An aspartate on a helix of the Bacillota UPF0122 protein B5F80_07905 lies amid aromatic rings and arginines from the heavy chain of an antibody Fv. That protein is our target, and the Fv is our starting binder. Every structure here, like every gain, loss or lack of effect, is estimated by computation rather than measured.

Target sequence: MLEDVVRKGRLLDIYGPLLTERQRRCMEMYFEMDLSLTEIGEELNISRQGAYDMLRRASRSLEEYEERLHLLARNDAAREKLDQAAALLEQGTAEQIEQAAHILKEIEL

Starting binder: VH: QVQLVESGGGVVQPGRSLRLSCAASGFFFSWRDMHWVRQTPDRGLEWVAIITSSKGKKFYADSVKGRFTISRDNYKNTLYLQMNSLRAEDTAVYFCARVQYLRGSSPLPGYWGQGTLVTVSS VL: DIQMTQSPSTLSASVGDRVTITCRASQSVDDWLAWYQQKPGKAPKLLIYKASFLQTGVPSRFSGSGSGTEFTLTISGLQPDDFVTYYCLQLGDPLTFGQGTKVEIK

Predicted starting complex, target first:
Amino acid sequence: MLEDVVRKGRLLDIYGPLLTERQRRCMEMYFEMDLSLTEIGEELNISRQGAYDMLRRASRSLEEYEERLHLLARNDAAREKLDQAAALLEQGTAEQIEQAAHILKEIEL
Amino acid sequence: QVQLVESGGGVVQPGRSLRLSCAASGFFFSWRDMHWVRQTPDRGLEWVAIITSSKGKKFYADSVKGRFTISRDNYKNTLYLQMNSLRAEDTAVYFCARVQYLRGSSPLPGYWGQGTLVTVSS
Amino acid sequence: DIQMTQSPSTLSASVGDRVTITCRASQSVDDWLAWYQQKPGKAPKLLIYKASFLQTGVPSRFSGSGSGTEFTLTISGLQPDDFVTYYCLQLGDPLTFGQGTKVEIK
């Protein structure tokens, strides 16, 4: 549950533009604004079940985009390497600066 | 290297408030989701709250919902926990922790600070 | 909330022993389970994530297994620094820790 909310928000940040406007708004209301299915239905002039169906289909689409494109996974990997390099540069010996440069060159975009 | 340093703990009476801080360094703070987790000898480790880096979405354990507020200042690289209406059961060591996303994007508390003690007693 | 039951609460062993610690979840958490080590007065340290993957820098004598509702942490060949407390954490709903297992020298 908690992990699902965080993950959906992260996928929505990357892939939201690929959803229809109604799907994107529905996902934002549920996963980012904590609106209930009833509240979403009222806002979008659809039933509670209609809001649930829209969330389910949009969530499946977001997961399919990530399964094909892996942009979230690639961003996570790059950020891990950038954090490693930043930690080395904070200490800043000549060896650590060279190690940081090596790590930065290994980042795949 | 990753460092997380909690501060602001102390002794307070029930019903009072306290604000904890967590100073972060050695990584890009603005990219990382962050947790608060607390520990007592009798109840062990208990998750308290998470704040996301994107859009600042906040989630709380039921035991603190409505009383605690997690927040962040990305300019100061600092995580906060505002604790209101404190109760004796809130007595604990409070840790901040940085989320580490590994193999499937779980919000795993991967790196932890050393903690700050909050004691709530009459 | 998903309840985590960790056993045993205390385990006595000798250097070199192989020990296992068990966590059971009240409902399935798939493989969303982590193991932590905590030395007295220190913060928890991540050992195992996603039930069986070893965190960087953790010795290979630590291993994890399980899925669904039952998980184990195994320490093969206990070292002096391993006589500390271990916790499991489920990451499914909301984050819930086990009660801990203290490993004591016999």
């Amino acid at each position: 549950m908690l992990e699902d909310v965080v993950r959906k928000g992260r996928l929505l940040d990357i892939y939201g533009p690929l959803l229809t406007e109604r799907q994107r708004r529905c996902m934002e209301m549920y996963f980012e604004m904590d609106l209930s299915l009833t509240e979403i239905g009222e806002e979008l002039n659809i039933s509670r079940q209609g809001a649930y169906d829209m969330l389910r289909r949009a969530s499946r689409s977001l997961e399919e985009y990530e399964e094909r494109l892996h942009l979230l996974a690639r961003n996570d990997a790059a950020r891990e390497k950038l954090d490693q390099a930043a930690a080395l540069l904070e200490q800043g010996t000549a060896e650590q600066i060279e190690q940081a440069a090596h790590i930065l060159k290994e980042i795949e975009l | 290297q990753v460092q997380l340093v909690e501060s602001g703990g102390g002794v307070v009476q029930p019903g009072r408030s306290l604000r904890l801080s967590c100073a972060a360094s050695g990584f890009f703070f603005s990219w990382r989701d962050m947790h608060w987790v607390r520990q007592t000898p009798d109840r062990g480790l208990e998750w308290v709250a998470i704040i996301t880096s994107s859009k600042g979405k906040k989630f709380y354990a039921d035991s603190v919902k409505g009383r605690f507020t997690i927040s962040r200042d990305n300019y100061k690289n600092t995580l906060y926990l505002q604790m209101n209406s404190l109760r004796a059961e809130d007595t604990a060591v409070y840790f901040c922790a940085r989320v580490q996303y590994l193999r499937g994007s779980s919000p795993l508390p991967g790196y932890w600070g050393q903690g700050t003690l909050v004691t709530v007693s009459s | 909330d998903i309840q985590m039951t960790q056993s045993p609460s205390t385990l006595s062993a000798s250097v070199g022993d192989r020990v296992t610690i068990t966590c059971r979840a009240s409902q399935s958490v798939d493989d969303w389970l982590a193991w932590y080590q905590q030395k007295p007065g220190k913060a928890p340290k991540l050992l195992i994530y996603k039930a069986s993957f070893l965190q960087t820098g953790v010795p290979s004598r630590f291993s994890g297994s399980g899925s669904g509702t039952e998980f184990t942490l195994t320490i093969s060949g206990l070292q002096p620094d391993d006589f500390v407390t271990y916790y499991c954490l489920q990451l499914g709903d909301p984050l819930t820790f086990g009660q801990g297992t203290k490993v004591e020298i016999k």

Numbering runs sequentially along each chain. Binder residues are marked heavy or light, and residues with neither label belong to the target. The aspartate, D83, faces CDR-H1. Elsewhere, CDR-H2 meets D13 and E32, CDR-H3 reaches E3, R10 and D76, and CDR-L3 lies against M1 and L2. Each variant is compared with its parent, the best design so far.

We begin with heavy R32K in CDR-H1, which leaves predicted binding, in a word, worse. The arginine forms salt bridges with both E80 and D83, whereas the lysine reaches only D83. The charge is conserved, but lysine seems to give up a partner without offering anything in return. The mutation is discarded.

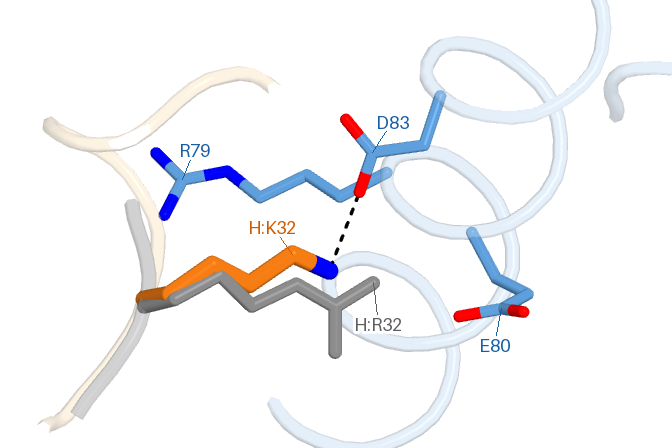
Heavy R32K is shown with the old side chain in gray, the new one in orange, and target residues R79, E80 and D83 in blue. In every panel, a dashed line is a polar contact in that particular model; some don't hold up in repeat predictions, and the text doesn't count them.

Where heavy Y101K is made in CDR-H3, predicted affinity slips. The tyrosine rests against R10 and D76, while the lysine merely grazes E80. Heavy L102 picks up contacts with R10 and D76, and heavy K57 with F31, but these apparently cannot replace a broad ring lying across the site. The tyrosine stays.

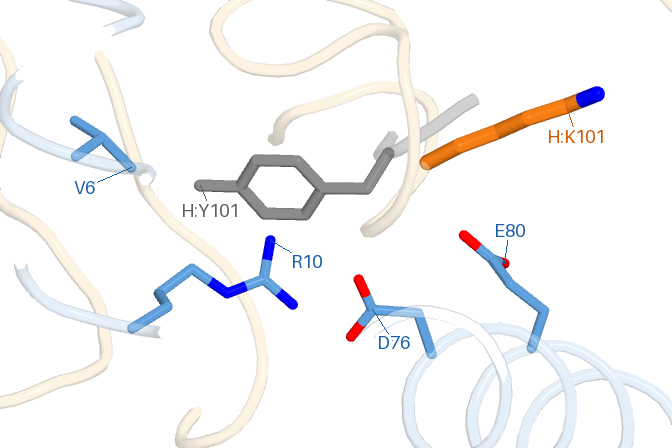
Heavy Y101K is shown with target residues V6, R10, D76 and E80.

Following light D93F in CDR-L3, the modelled complex shows improved binding. The aspartate lies against M1; the phenylalanine sits against V5 and makes a backbone-to-backbone hydrogen bond with E3. Light V29, light D30 and light W32 also come into contact with L2. In this pose, a nonpolar ring probably suits the target's N-terminus better than a carboxylate near the acidic E3. This variant becomes the parent.

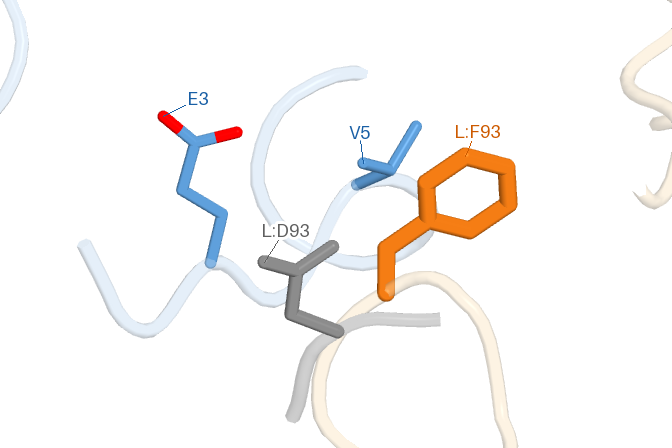
Light D93F is shown beside target E3 and V5, with the old binder laid onto the new pose.

Heavy F28Y, in CDR-H1, is predicted to be simply worse. Both residues make a backbone hydrogen bond to D83, but only phenylalanine also nestles against D83 and A86. The added hydroxyl may be hard to accommodate beside the small, nonpolar alanine, displacing the ring. The parent is retained.

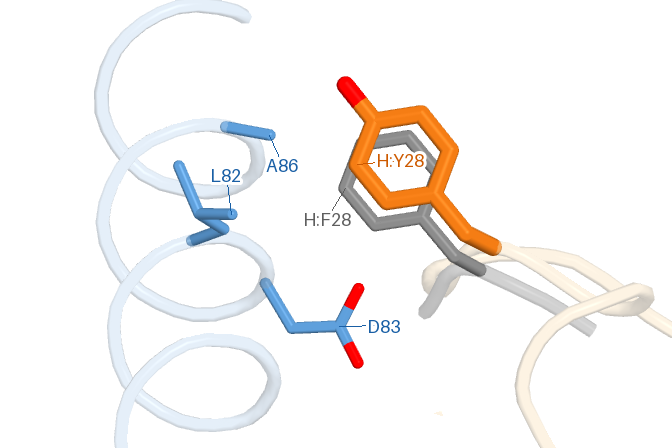
Heavy F28Y is shown with target residues L82, D83 and A86.

Where heavy R32Y is made, computed affinity climbs. The salt bridges to E80 and D83 give way to a tyrosine that both hydrogen-bonds to D83 and lies against it. Heavy W31 gains contact with D83 too, while heavy R98 loses a salt bridge to E80 and heavy K55 shifts its packing from D13 to E32. Set beside the lysine result, this suggests that a close fit around D83 matters more here than positive charge alone. The tyrosine is carried forward.

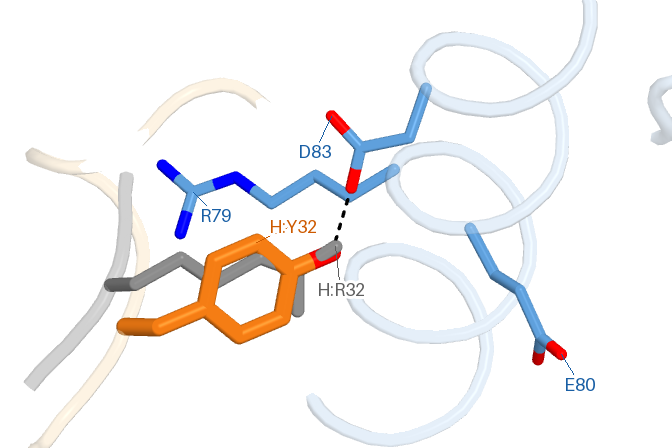
Heavy R32Y is shown with target residues R79, E80 and D83.

Following heavy P107L and light P94L, one in each CDR3, the complex shows improved predicted binding. Heavy P107 touches only V6 in the parent, whereas its replacement covers L2, E3 and V6. Light position 94, previously without a stable contact, now meets L2. The pose shifts: heavy W47 and heavy F59 take over from light D30 and light W32 around L2, heavy K57 reaches F31, and heavy S106 loses a hydrogen bond to D4. Better burial of the nonpolar N-terminal patch is a plausible cause, though neither leucine can be credited alone. Both enter the parent.

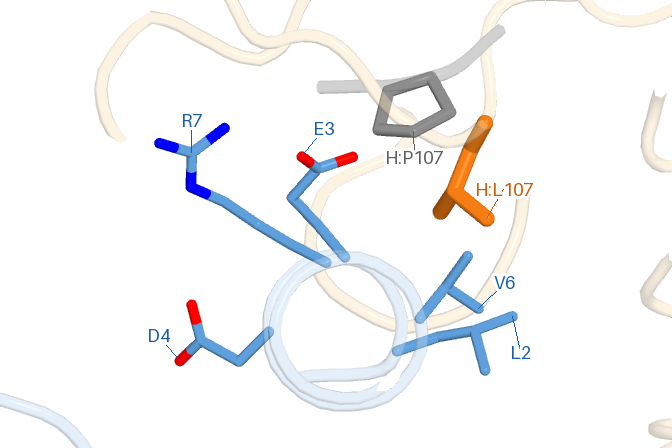
Heavy P107L is shown with target residues L2, E3, D4, V6 and R7.

The reversion light F93D is, in a word, neutral for predicted binding. In the shifted pose, phenylalanine lies against M1 and shares a main-chain hydrogen bond with L2, while aspartate only brushes the two. Light G92 also loses its backbone bonds to L2 and E3, and heavy K57 its contact with F31. These losses do not explain the neutral result, but the ring's earlier advantage appears to depend on its surroundings. The parent keeps phenylalanine.

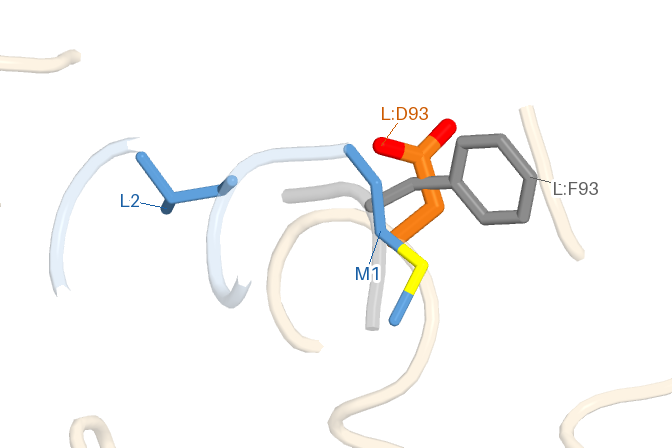
Light F93D is shown with target residues M1 and L2.

Where heavy F28L is made, predicted affinity falls steeply. The backbone hydrogen bond to D83 survives, but the packing against D83 and A86 disappears, and heavy W31 loses its contact with D83. A new hydrogen bond from heavy S106 to R10 does not make up for this. Leucine is also hydrophobic, so the position probably needs the shape and reach of the phenyl ring. The mutation is dropped.

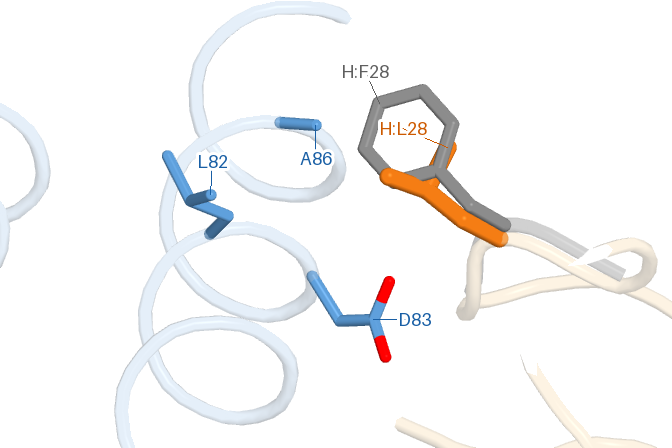
Heavy F28L is shown with target residues L82, D83 and A86.

Following light L91E and light F93Y in CDR-L3, the modelled complex shows severely impaired binding. Light L91 only skims E3, while light F93 engages M1 and L2; neither replacement holds a lasting contact. Heavy W47 also lets go of L2, and heavy S106 loses its backbone bond to E3 and its packing against V6. Repulsion between the new glutamate and E3 could unsettle this region, but the two mutations cannot be separated. Neither is kept.

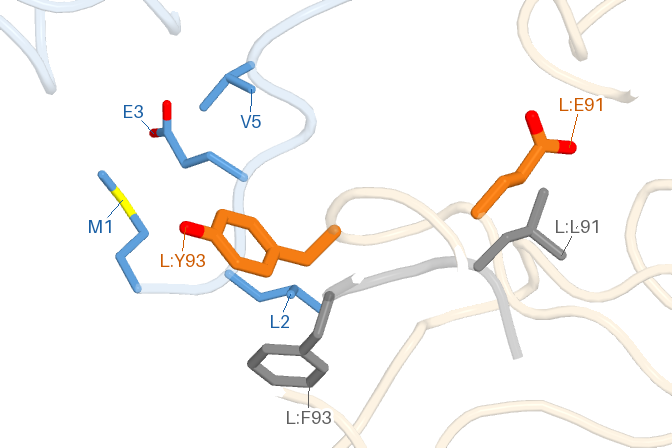
Light F93Y and light L91E are shown with target residues M1, L2, E3 and V5.

For heavy S106N, light G92L and light L94I together, the one-word prediction is better. In CDR-H3, serine hydrogen-bonds to E3 and touches V6, whereas asparagine bonds to both E3 and R10 and lies along R7. Light L92 keeps the glycine's main-chain bonds to L2 and E3 and adds a side chain against M1. Light I94 has only a glancing contact with L2, where leucine packs against it, and light F93 loses its backbone bond to L2. An amide able to link an acid and a base, and extra cover for M1, may both contribute. All three mutations pass into the parent.

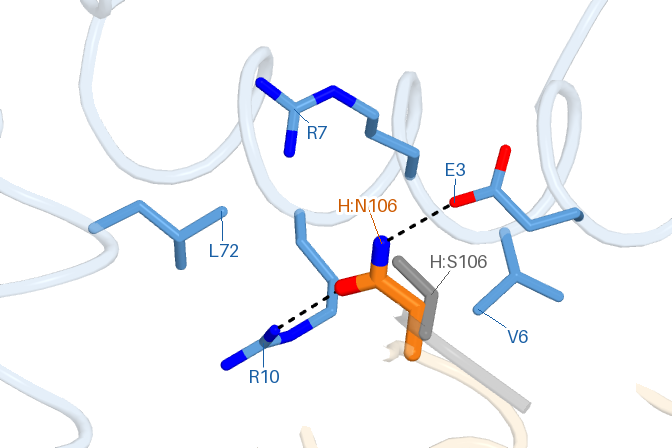
Heavy S106N is shown with target residues E3, V6, R7, R10 and L72.

Where heavy F27L is made in CDR-H1, computed affinity is preserved. Phenylalanine rests on D83, leucine scarcely reaches it, and heavy W47 loses contact with L2. The same substitution is very costly at heavy position 28, so the two adjacent rings seem to bear very different loads. The parent is unchanged.

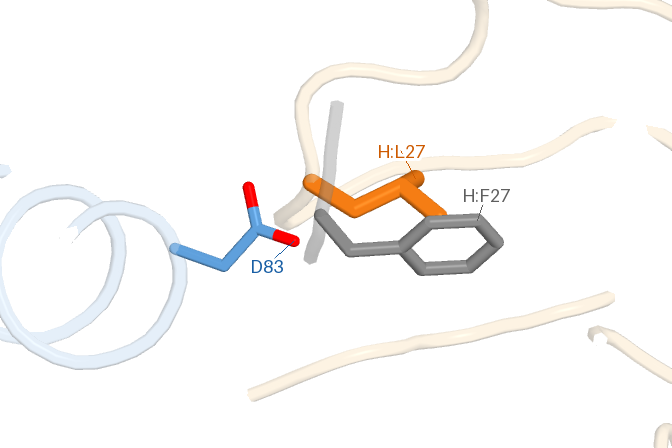
Heavy F27L is shown with target residue D83.

Following heavy F28W and heavy L107I, the complex shows impaired predicted binding. Tryptophan retains the phenylalanine's contacts with D83 and A86 and adds L82. Isoleucine retains those with L2, E3 and V6 and adds a backbone hydrogen bond to E3, while heavy N106 gains further contacts with E3 and R10. The contacts do not account for the decline, and neither mutation can be blamed alone. Both are discarded.

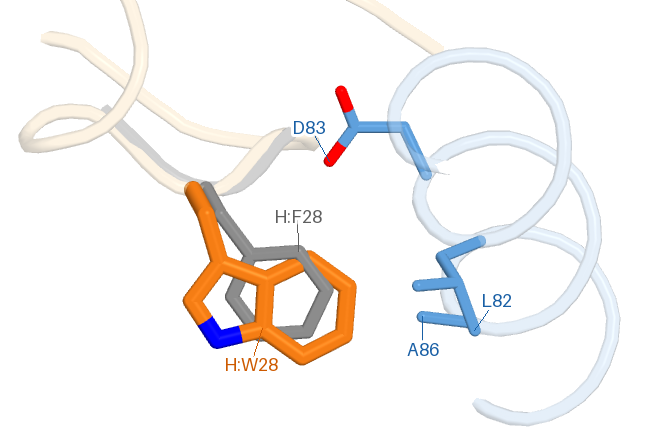
Heavy F28W is shown with target residues L82, D83 and A86.

Heavy F27S, heavy Y32P and light L92Y together are predicted to be, in short, far worse. Serine and proline give up the contacts that the two rings make with D83, the proline only grazing R79. Heavy F28 loses its hold on D83 and heavy W31 on R79, although heavy F29 now meets L82, heavy S30 bonds to R79, and heavy N106 adds a backbone bond to E3. Light Y92 still touches M1 but lacks the main-chain bonds to L2 and E3. Proline may distort CDR-H1, but with both ends of the interface disturbed, the cause is uncertain. None is retained.

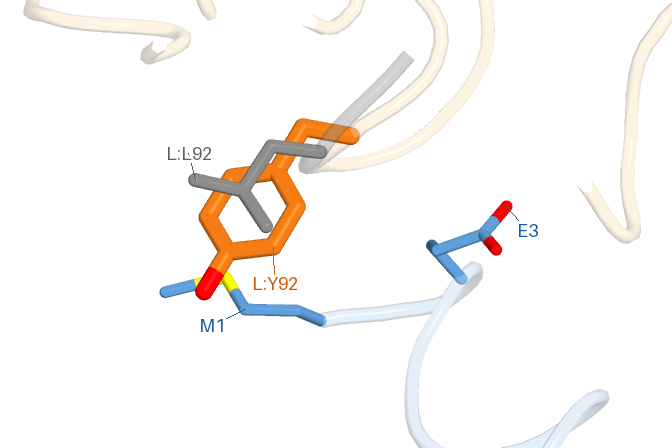
Light L92Y is shown with target residues M1 and E3.

Where light W32Y is made in CDR-L1, predicted affinity holds steady. Either ring lies against E3, and heavy N106 and light L92 gain contacts with that glutamate to no clear benefit. The smaller aromatic seems sufficient, but the parent keeps tryptophan.

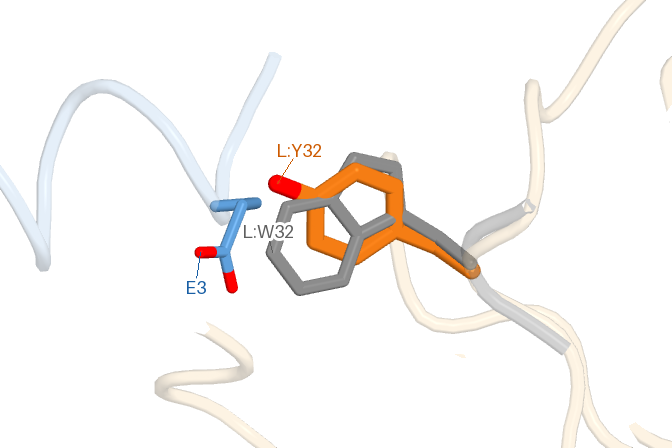
Light W32Y is shown with target residue E3.

Following heavy L102I in CDR-H3, the modelled complex shows essentially unchanged binding. Neither isomer makes a persistent contact with the target, which probably explains the tolerance. Leucine stays.

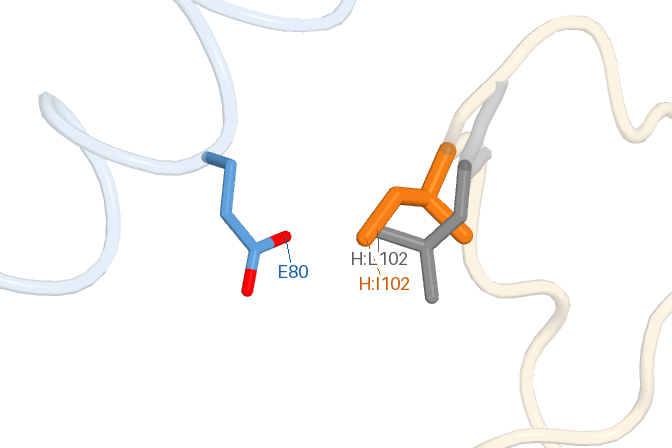
Heavy L102I is shown with target residue E80.

Taken together, heavy F28I, heavy K57N and heavy Y101M leave predicted binding much worse. Isoleucine keeps only the backbone bond to D83, losing the ring's packing against D83 and A86, and heavy F27 comes away from D83 as well. In CDR-H2, asparagine still touches E32 but cannot make the lysine's salt bridge to D34. Methionine reaches D76 but, unlike tyrosine, not R10. The change at heavy position 28 resembles the leucine case, though any of the three could contribute. The parent stands.

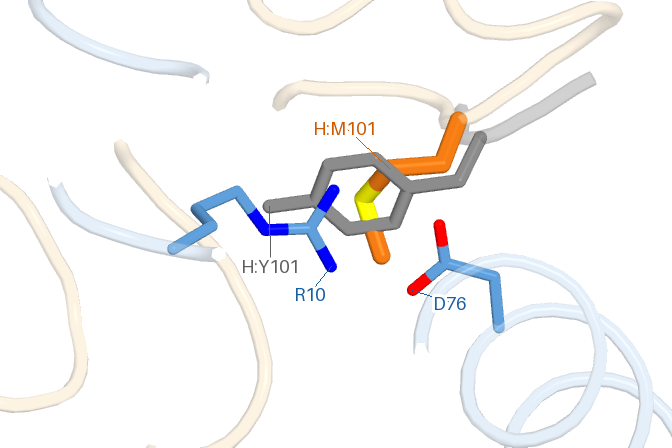
Heavy Y101M is shown with target residues R10 and D76.

Where light I94V is made in CDR-L3, expected affinity is about the same. Both side chains only brush L2, so removing one carbon presumably costs little. Isoleucine is retained.

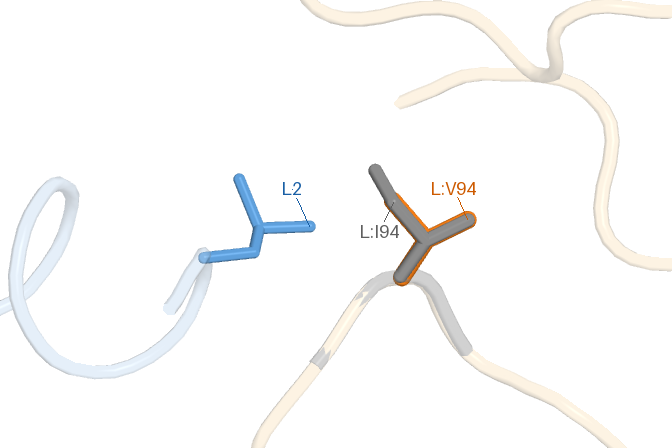
Light I94V is shown with target residue L2.

The best design overall carries heavy R32Y, S106N and P107L with light G92L, D93F and P94I. It is predicted to bind far better than the starting Fv, and its interface is modelled with confidence.

Final binder: VH: QVQLVESGGGVVQPGRSLRLSCAASGFFFSWYDMHWVRQTPDRGLEWVAIITSSKGKKFYADSVKGRFTISRDNYKNTLYLQMNSLRAEDTAVYFCARVQYLRGSNLLPGYWGQGTLVTVSS VL: DIQMTQSPSTLSASVGDRVTITCRASQSVDDWLAWYQQKPGKAPKLLIYKASFLQTGVPSRFSGSGSGTEFTLTISGLQPDDFVTYYCLQLLFILTFGQGTKVEIK

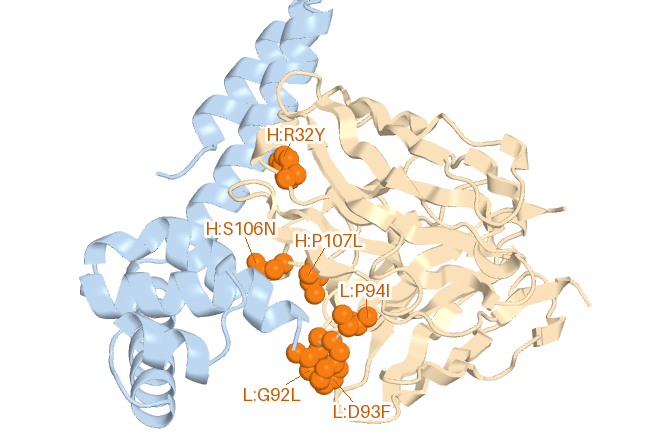
The whole final complex is shown with the target in pale blue, the binder in pale orange, and the side chains that differ from the start as orange spheres.

The predictions favor a binder that holds two patches of this target. On the helix bearing D83, they favor phenylalanine at heavy 28, fitted against D83 and A86, and tyrosine over a basic residue at heavy 32, with heavy W31 and a salt bridge from heavy R98 alongside. At the N-terminus, they favor nonpolar cover for M1, L2 and V6 from heavy L107, light L92 and light F93, main-chain hydrogen bonds from CDR-L3, and an amide at heavy 106 linking E3 and R10, although most of these are tested only in combination. Between the patches, heavy Y101 lays a ring across R10 and D76, and the CDR-H2 lysines pair with D13, E32 and D34.

Heavy 27, heavy 102, light 32 and light 94 tolerate the conservative changes tried. The predictions argue against replacing heavy F28 and against lysine at heavy 32 or heavy 101. Less certainly, because the evidence comes from combined mutations, they also argue against proline at heavy 32 and an acid at light 91, near E3.